The target was a subunit of the KEOPS complex, a tRNA-modifying assembly, from an archaeon of the TACK group. The site bound by the modelled antibody Fv lay mainly on β-strands, with contributions from an adjoining loop and helix.

Target sequence: MRIEAEITLTCDNEKEAEAISMAVSPDNLVTPKELIIETRIMDSNVITLIEYQGEKIATFISTMDDLLDCISTAERAISVINKSMHF

Starting Fv: VH: QVQLQQSGSEMARPGASVKLPCKASGDTVTNFRLHWVKQRHGHGPEWIGNIITESGSTNYAEKFKNKVTLTVDRSSRTVYMHLSRLTSEDSAVYYCTRHDLFEGKSYWGQGTSLTVSS VL: DILMTQTPLSLPVSLGDQASISCRSSQNLLDPFGVIYLEWYLQRPGQSPKLLIYKVSNRASGVPDRFSGSGSGTDFTLKISRVEAEDLGIYYCFQDVNIPLTFGGGTKLEIK

This is the structural model for those sequences.
């Protein structure tokens, strides 16, 4: 069974987009071996494409959940840093 | 530009084994799904299997499971298709191919022509 | 295995004609989210296949707008609005939803 998905995040600027892109890199994720995850930055958008070819939809769904959690965590961390830099 | 580089021609005797390379170049994408396709002269293409280059995870068509093994050398960005116990029915052109998920593109090697004869 | 049946096997045309090629699958090509993984390829003599259409109706990069794909369920169609000499060759439909991935038997587009 093949499944493809796209996650697009519009960021405030290119530096935020770069930080989020690094957070979702393969080095920071436990990726099931049946999946491909590819992330690109286009302007201030972070676009992540997921391709799955396997027999268990639950594997795909759990990976999507993990990816969204990573994005949410990265957005939180960036927001804290930006507030600290404004005096 | 993305290129999939294959050998042009290979010759082998019946009963032997052969190892067909497909080397990816031309972009920074290191993790992708690479497919292999067999096409006998005068016939339509036939899907053999695929491999994910980083994980080494494979899928095979049932008819090729005992004929073909796919491996990857990550350092050289080269996928190898191993064909064993060759017969004249293995004489064909073998293509490697990948899709680009972002651009609606398909990249194909130029094919390796394998001839199995006495 | 999903059987892909193409008609006609041979389609003779004059340059400038419309052409229509049919592909029927033995089962639907849907994923769980309703996306259909049906592709069309052109293979010219001595060349690798070239992707024309993916996901039923999306033209691949660089493919002229005279090519269009349509269909639903198990019935799919490739149309060429005005055939040019470069369009001659063998057309294949292809399903990329279930292993083993399978091609149709081909339709040869050739000059009358």
């Amino acid at each position: 069974m093949r499944i493809e998905a796209e996650i697009t995040l519009t960021c405030d600027n290119e530096k935020e987009a770069e930080a989020i892109s690094m957070a979702v890199s393969p080095d920071n994720l436990v990726t099931p071996k049946e999946l491909i995850i590819e992330t690109r930055i286009m302007d201030s958008n972070v676009i992540t494409l997921i391709e799955y070819q396997g027999e268990k939809i639950a594997t795909f769904i759990s990976t999507m959940d993990d990816l969204l959690d990573c994005i949410s965590t990265a957005e939180r961390a960036i927001s804290v840093i930006n507030k600290s830099m404004h005096f | 530009q993305v290129q999939l580089q294959q050998s042009g021609s290979e010759m082998a005797r019946p009963g032997a084994s052969v190892k067909l390379p497909c080397k990816a170049s031309g972009d920074t994408v290191t993790n992708f799904r690479l497919h292999w396709v067999k096409q006998r002269h005068g016939h339509g293409p036939e899907w053999i299997g695929n491999i994910i280059t980083e994980s080494g995870s494979t899928n095979y068509a049932e008819k090729f499971k005992n004929k073909v093994t796919l491996t990857v050398d990550r350092s050289s960005r080269t996928v190898y298709m191993h064909l064993s116990r060759l017969t004249s029915e293995d004489s064909a052109v073998y293509y490697c191919t990948r899709h680009d998920l972002f651009e609606g593109k398909s990249y194909w090697g130029q094919g390796t022509s394998l001839t199995v004869s006495s | 295995d999903i059987l892909m049946t193409q008609t006609p096997l041979s389609l003779p045309v004059s340059l400038g004609d419309q052409a229509s090629i049919s592909c029927r699958s033995s089962q639907n090509l849907l994923d769980p989210f309703g996306v259909i993984y049906l592709e069309w390829y052109l293979q010219r003599p001595g060349q690798s296949p070239k992707l024309l259409i993916y996901k039923v109706s999306n033209r691949a990069s660089g493919v002229p707008d005279r090519f269009s794909g349509s269909g639903s369920g198990t019935d799919f169609t490739l149309k060429i609005s005005r055939v040019e000499a470069e369009d001659l060759g063998i057309y294949y439909c292809f399903q990329d939803v279930n292993i083993p991935l399978t091609f149709g038997g081909g339709t040869k587009l050739e000059i009358k």

Binder residues carry the prefix H: (heavy chain) or L: (light chain), target residues have none, and numbering is sequential along each chain. All structures and effects on binding were computed, and none was tested by experiment.

In the starting model, CDR-H3 placed H:L101 and H:F102 on the sheet around L49, while CDR-H2 met K33, E34 and I36, and H:R33 formed a salt bridge with E51. The light chain followed the N-terminal strand from M1 to E4 and reached I57 and F60 in the helix. Each variant was made from, and compared with, the running best, initially this design.

## Variant 1

H:R33Y/H:S57Q ranked lower than the starting design. The tyrosine kept arginine's hydrogen bond to the E34 backbone and added contacts with I36 and Q53, but could not form the E51 salt bridge. H:Q57 only grazed K33, against which serine had rested. Either a poorly suited ring or the looser loop contact could have been responsible.

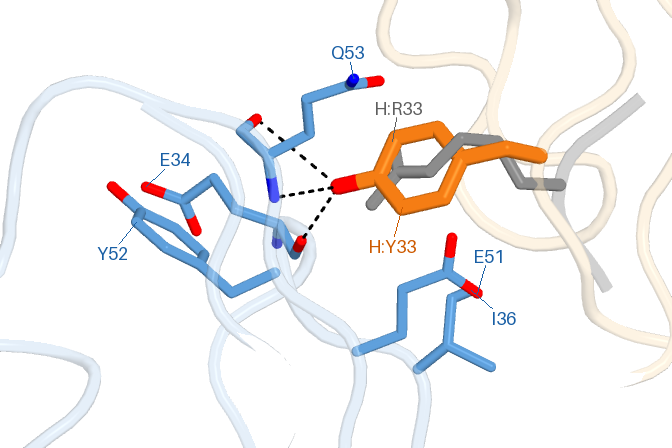
H:R33Y near E34, I36, E51 and Q53, with the old side chain gray, the new one orange and target residues blue. In every panel, a dashed line is a polar contact in that particular model; the text follows the consensus of the predictions, so the two can differ.

## Variant 2

H:F32N/L:D96E left predicted affinity about the same and was not retained. Position H:32 remained at the margin of I36, and L:E96 reproduced aspartate's packing and salt bridge with R2. The flexible arginine apparently accommodated either length of acidic side chain.

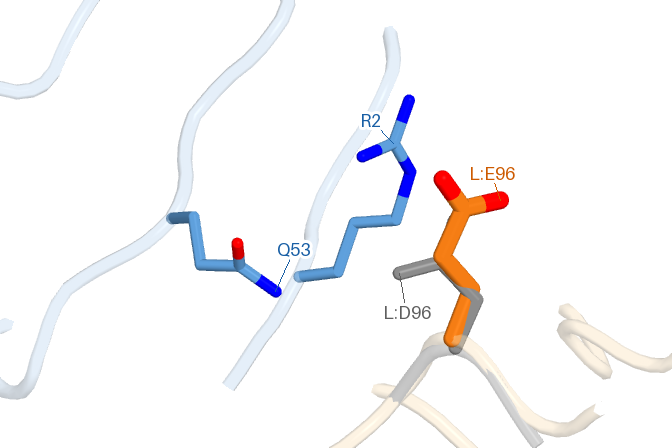
L:D96E with R2 and Q53.

## Variant 3

With H:S55E/H:D100E/H:F102M, the modelled interface deteriorated. Phenylalanine had spanned E38, T39, R40, I47 and L49, whereas methionine lay against only E4 and L49. H:E100 preserved the R40 salt bridge but approached the like-charged E38, and H:E55 lost serine's hydrogen bond to the K33 backbone. Other CDR-H2 contacts also lapsed, so reduced coverage of the sheet was one of several plausible causes.

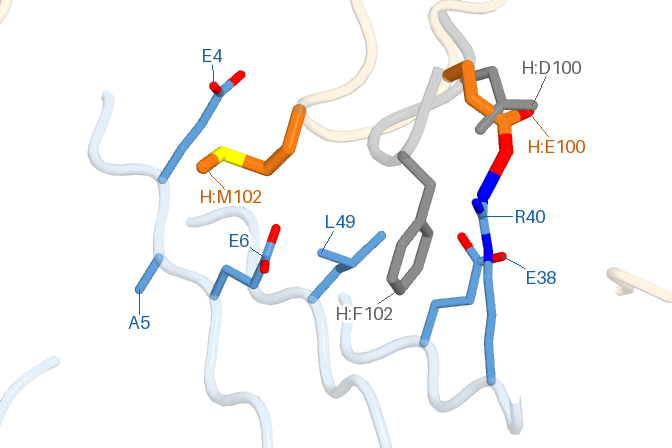
H:F102M and H:D100E near E4, E38, R40 and L49, with the old binder superimposed on the new pose.

## Variant 4

H:G104K/L:L30E/L:N98Y outperformed the starting design in silico and became the running best. L:Y98 packed against M1, which asparagine had only brushed. H:K104 made marginal contact with E6, and position L:30 stayed off the target. Packing on I3 passed from L:P32 to L:Y37. An aromatic ring suits methionine's nonpolar surface, but the gain could not be assigned to any one replacement.

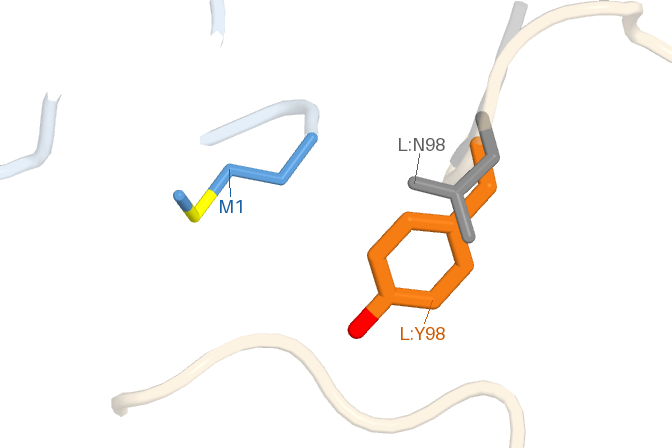
L:N98Y beside M1.

## Variant 5

H:N50L was predicted to destabilize the complex. Asparagine had hydrogen-bonded to Q53, while leucine found no lasting partner on the target. Nearby, H:I52 lost its packing against E34 and H:S55 its hold on K33. A branched hydrophobic residue here may therefore have disturbed the seating of CDR-H2, beyond simply removing a hydrogen bond.

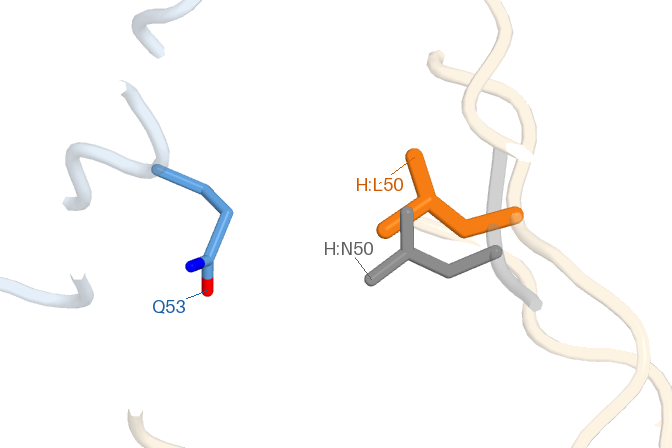
H:N50L beside Q53.

## Variant 6

Predicted affinity decreased with H:R33H/H:E103I/L:L101I. Histidine exchanged the E51 salt bridge for a hydrogen bond and gained I36, but lost the bond to the E34 backbone. H:I103 gave up a faint contact with R40, and position L:101 remained peripheral to Q53. A ring at H:33 or the loss of negative charge near R40 may have been unfavorable, although neither was tested alone.

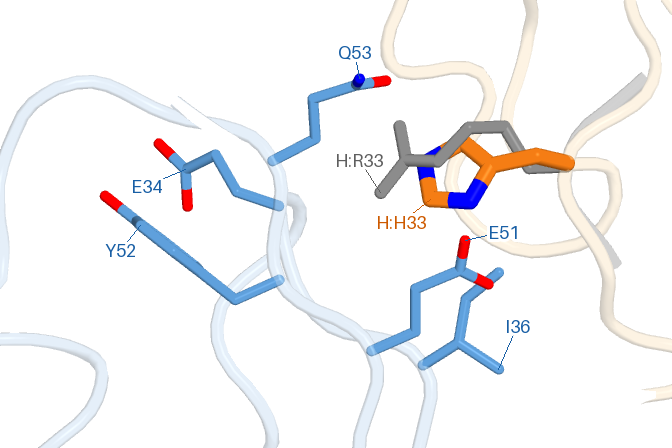
H:R33H among E34, I36, E51 and Q53.

## Variant 7

H:N50I/H:I52R/H:F102I ranked far lower than the running best. H:I102 touched the same residues as phenylalanine, and H:R52 kept E34 and I36 while bonding to the Q53 backbone. However, H:I50 lost asparagine's bond to Q53, and H:R33 and H:S55 lost theirs to the backbone of E34 and K33. New packing elsewhere did not compensate. Disrupted polar anchoring around CDR-H2 was a plausible, though unisolated, cause.

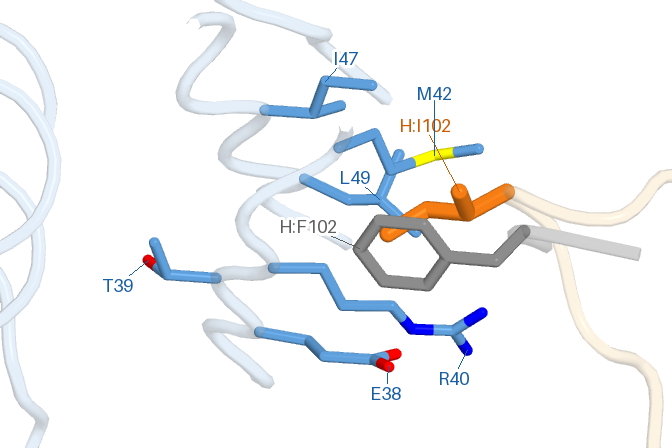
H:F102I with E38, R40, I47 and L49.

## Variant 8

L:Y37E underperformed in silico. Tyrosine had lain along R2, I3 and E4 and hydrogen-bonded to the E4 backbone. Glutamate instead formed a salt bridge with R2, while bringing its charge close to that of E4. The new ion pair apparently could not offset this repulsion and the lost hold on the strand.

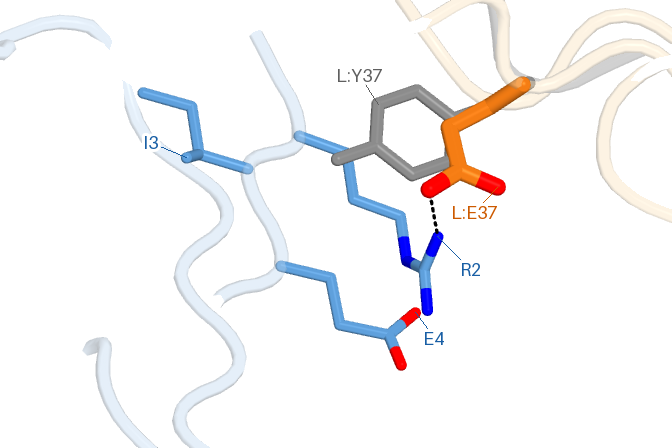
L:Y37E alongside R2, I3 and E4.

## Variant 9

H:R33Q ranked level with the running best, which was kept. Glutamine rested on I36 and gave up both the E51 salt bridge and the E34 backbone bond, but it also removed a positive charge near R2. These effects may have cancelled, helped by added packing elsewhere. The salt bridge was thus dispensable in this model.

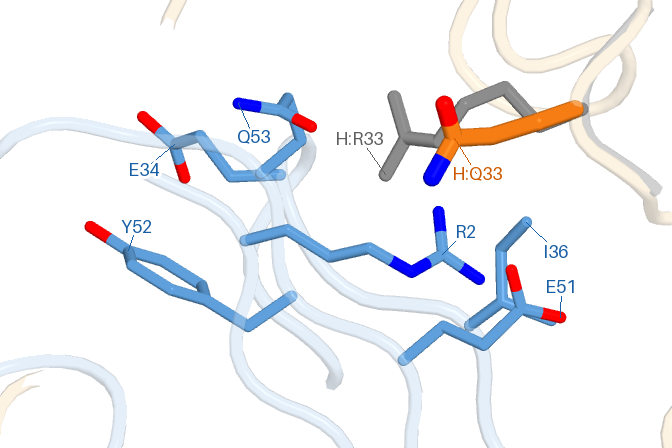
H:R33Q with R2, E34, I36 and E51.

## Variant 10

L:D31V had no appreciable effect on predicted affinity and was not carried forward. Both side chains merely skirted the N-terminal strand. L:F33 and L:V35 gained contact with F87, while packing of L:F33 on I57 and of H:R33 on E51 was lost, suggesting a redistribution without net benefit.

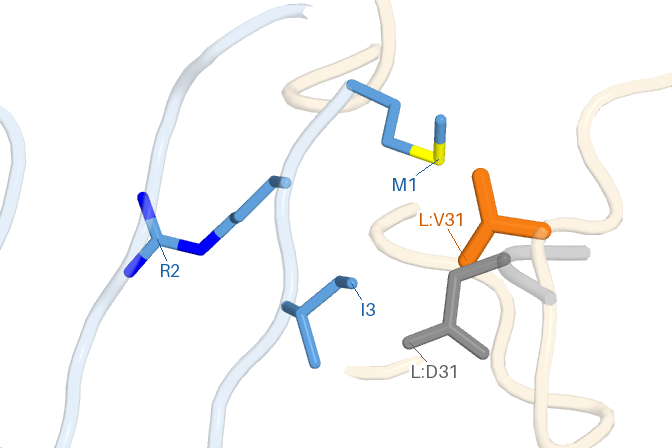
L:D31V near M1, R2 and I3.

## Variant 11

The modelled interface was essentially unchanged by L:V97A, and valine was retained. Both residues formed the same main-chain hydrogen bond with the R2 backbone. That bond requires no particular side chain, which probably explained the tolerance.

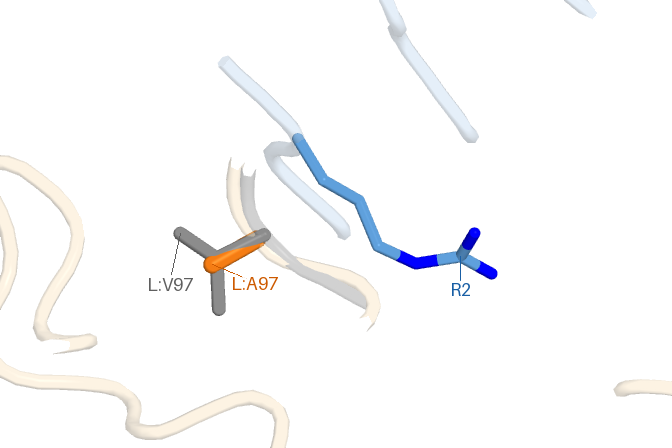
L:V97A beside R2.

## Variant 12

H:N31L/L:P32K/L:V97L was predicted to destabilize the complex. H:L31 packed more closely on I36, L:K32 kept proline's contacts with M1 and I57, and L:L97 preserved the backbone bond to R2. Elsewhere, L:Y37 lost packing on I3, as did H:R33 on E51. These modest changes did not clearly explain the result, although a charged, flexible lysine may have suited the nonpolar patch less well than proline.

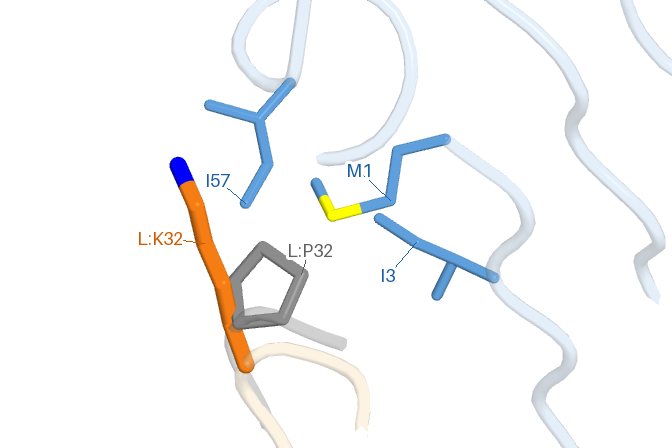
L:P32K with M1, I3 and I57.

## Variant 13

Predicted affinity increased with H:S57L/L:D96N, which became the running best. Leucine extended serine's contact with K33 to E34, plausibly covering the aliphatic parts of these charged residues. L:N96 stayed against R2 without the former salt bridge. The L:V97 backbone acquired a hydrogen bond to Q53 as H:N50 lost its own, and packing on I3 and E4 grew. Better surface fit may have outweighed the lost ion pair, but the replacements were not separated.

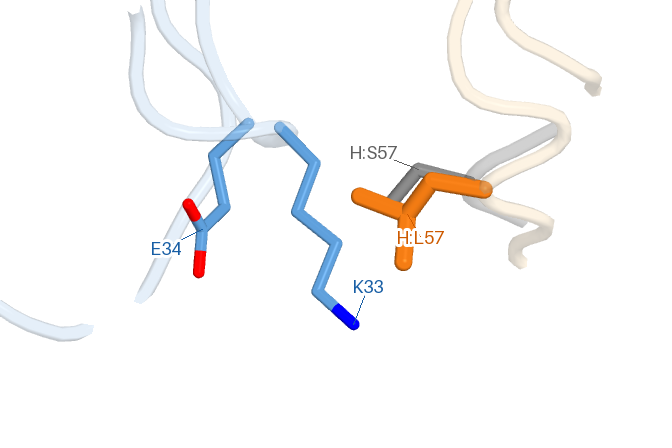
H:S57L beside K33 and E34.

## Variant 14

H:V29I/L:Y98N performed like the running best in silico and was not adopted. H:I29 settled against E38, which valine had scarcely reached, while the return to asparagine at L:98 loosened the M1 contact. Either the changes offset one another or neither mattered much, leaving the value of the tyrosine uncertain.

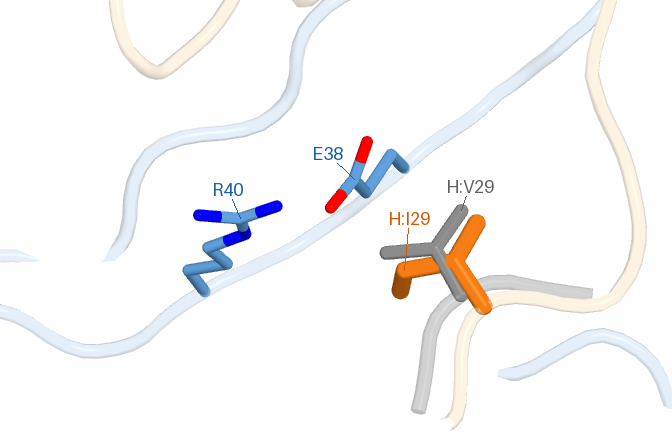
H:V29I near E38 and R40.

## Variant 15

The modelled interface deteriorated with H:F32V/H:F102P. Position H:32 remained marginal, but proline retained only L49 from phenylalanine's broad footprint. The H:E103 salt bridge with R40 also disappeared, although the H:L101 backbone gained a bond to that residue. Lost coverage of the sheet, perhaps compounded by proline's constraint on the loop, was the likelier explanation.

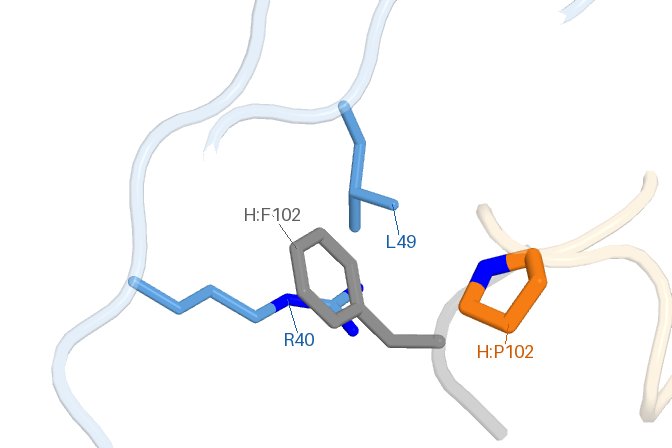
H:F102P with R40 and L49, with the old binder superimposed on the new pose.

## Variant 16

H:F32M/L:V97I/L:Y98L ranked about equally with the running best and did not replace it. H:M32 stayed on the fringe of I36, L:I97 added packing on M1 and R2 while keeping its backbone bonds, and L:L98 took over tyrosine's contact with M1. Loss of the H:S55 bond to K33 and of L:P32 packing on I3 may have balanced any gain.

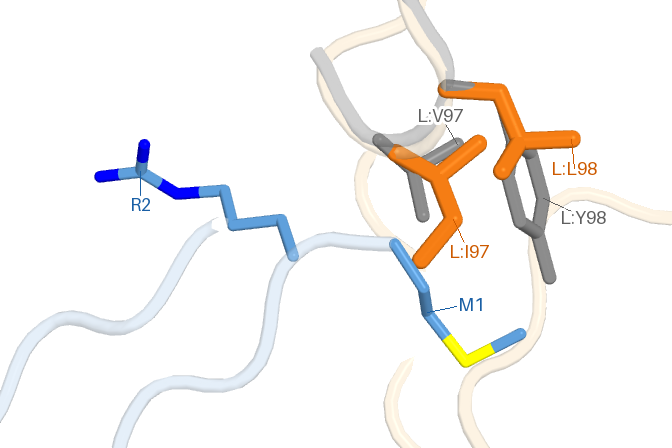
L:V97I and L:Y98L beside M1 and R2.

## Variant 17

L:D31N was predicted to stabilize the complex and became the running best. Aspartate had made only glancing contact with R2 and I3, whereas asparagine hydrogen-bonded to the R2 backbone. Its amide can donate a hydrogen bond, which a carboxylate cannot, and this probably underlay the gain. L:V35 also engaged F87 and H:N31 engaged I36, while the L:K55 salt bridge with E4 and some packing on R2 and I3 were lost.

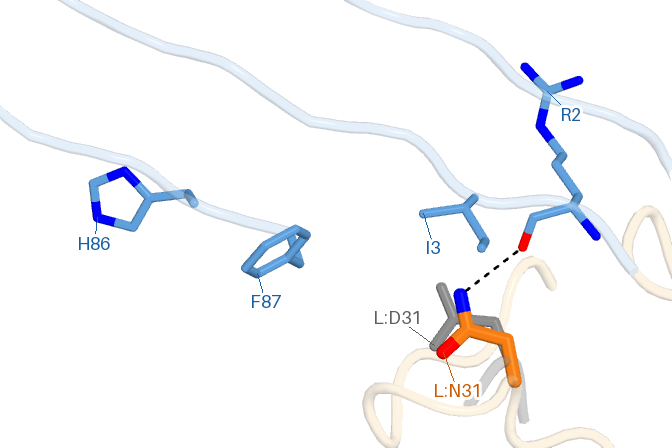
L:D31N with R2, I3, H86 and F87.

## Variant 18

L:V35T left predicted affinity essentially unaltered, so valine was kept. Threonine exchanged packing against F87 for a hydrogen bond to its backbone. The similarly shaped side chains appeared to offer interactions of comparable value at the target's C-terminus.

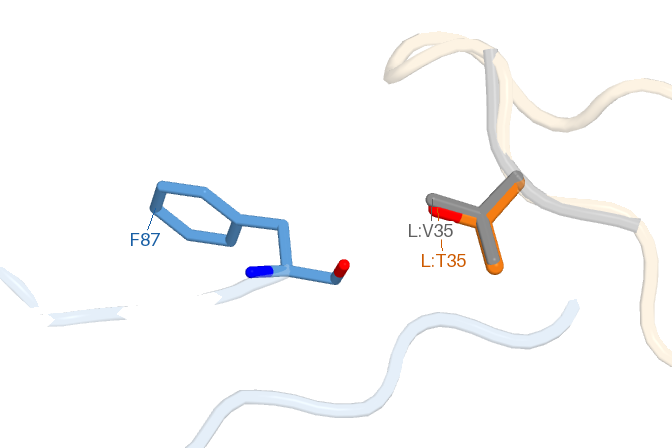
L:V35T beside F87.

## Final design and interface preferences

The overall best was variant 17, which ranked far higher than the starting design and had a confidently predicted interface. It carried H:S57L/H:G104K/L:L30E/L:D31N/L:D96N/L:N98Y, accumulated from variants 4, 13 and 17.

Final Fv: VH: QVQLQQSGSEMARPGASVKLPCKASGDTVTNFRLHWVKQRHGHGPEWIGNIITESGLTNYAEKFKNKVTLTVDRSSRTVYMHLSRLTSEDSAVYYCTRHDLFEKKSYWGQGTSLTVSS VL: DILMTQTPLSLPVSLGDQASISCRSSQNLENPFGVIYLEWYLQRPGQSPKLLIYKVSNRASGVPDRFSGSGSGTDFTLKISRVEAEDLGIYYCFQNVYIPLTFGGGTKLEIK

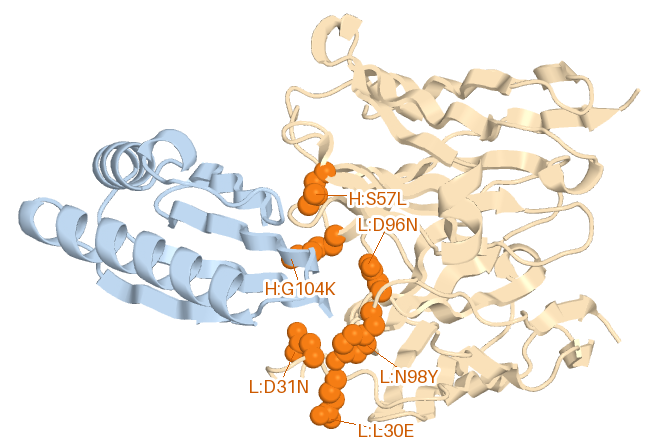
The final complex, with the target pale blue, the binder pale orange and side chains that differ from the start as orange spheres.

The predictions favored broad side-chain coverage of the strands combined with hydrogen bonds to the target backbone. On the heavy chain, this meant phenylalanine at H:102 across E38, R40, I47 and L49, a small polar asparagine at H:50, and H:I52, H:S55 and H:L57 against the loop containing K33 and E34. On the light chain, it meant tyrosine at L:37 and a neutral amide at L:31, both bonded to the N-terminal strand, with nonpolar L:P32 and L:F33 covering the patch formed by M1, I3, I57 and F60. Of the retained replacements, only L:D31N was shown to help on its own.

Positions H:32, L:35, L:97 and L:98 tolerated alternatives, and the salt bridges to E51, R2 and E4 could each be lost without a net predicted penalty. The models disfavored branched hydrophobic residues at H:50 and an acid at L:37, next to E4. With less certainty, because they appeared only in combination, the predictions also argued against rings at H:33, lysine at L:32 and non-aromatic replacements of H:F102.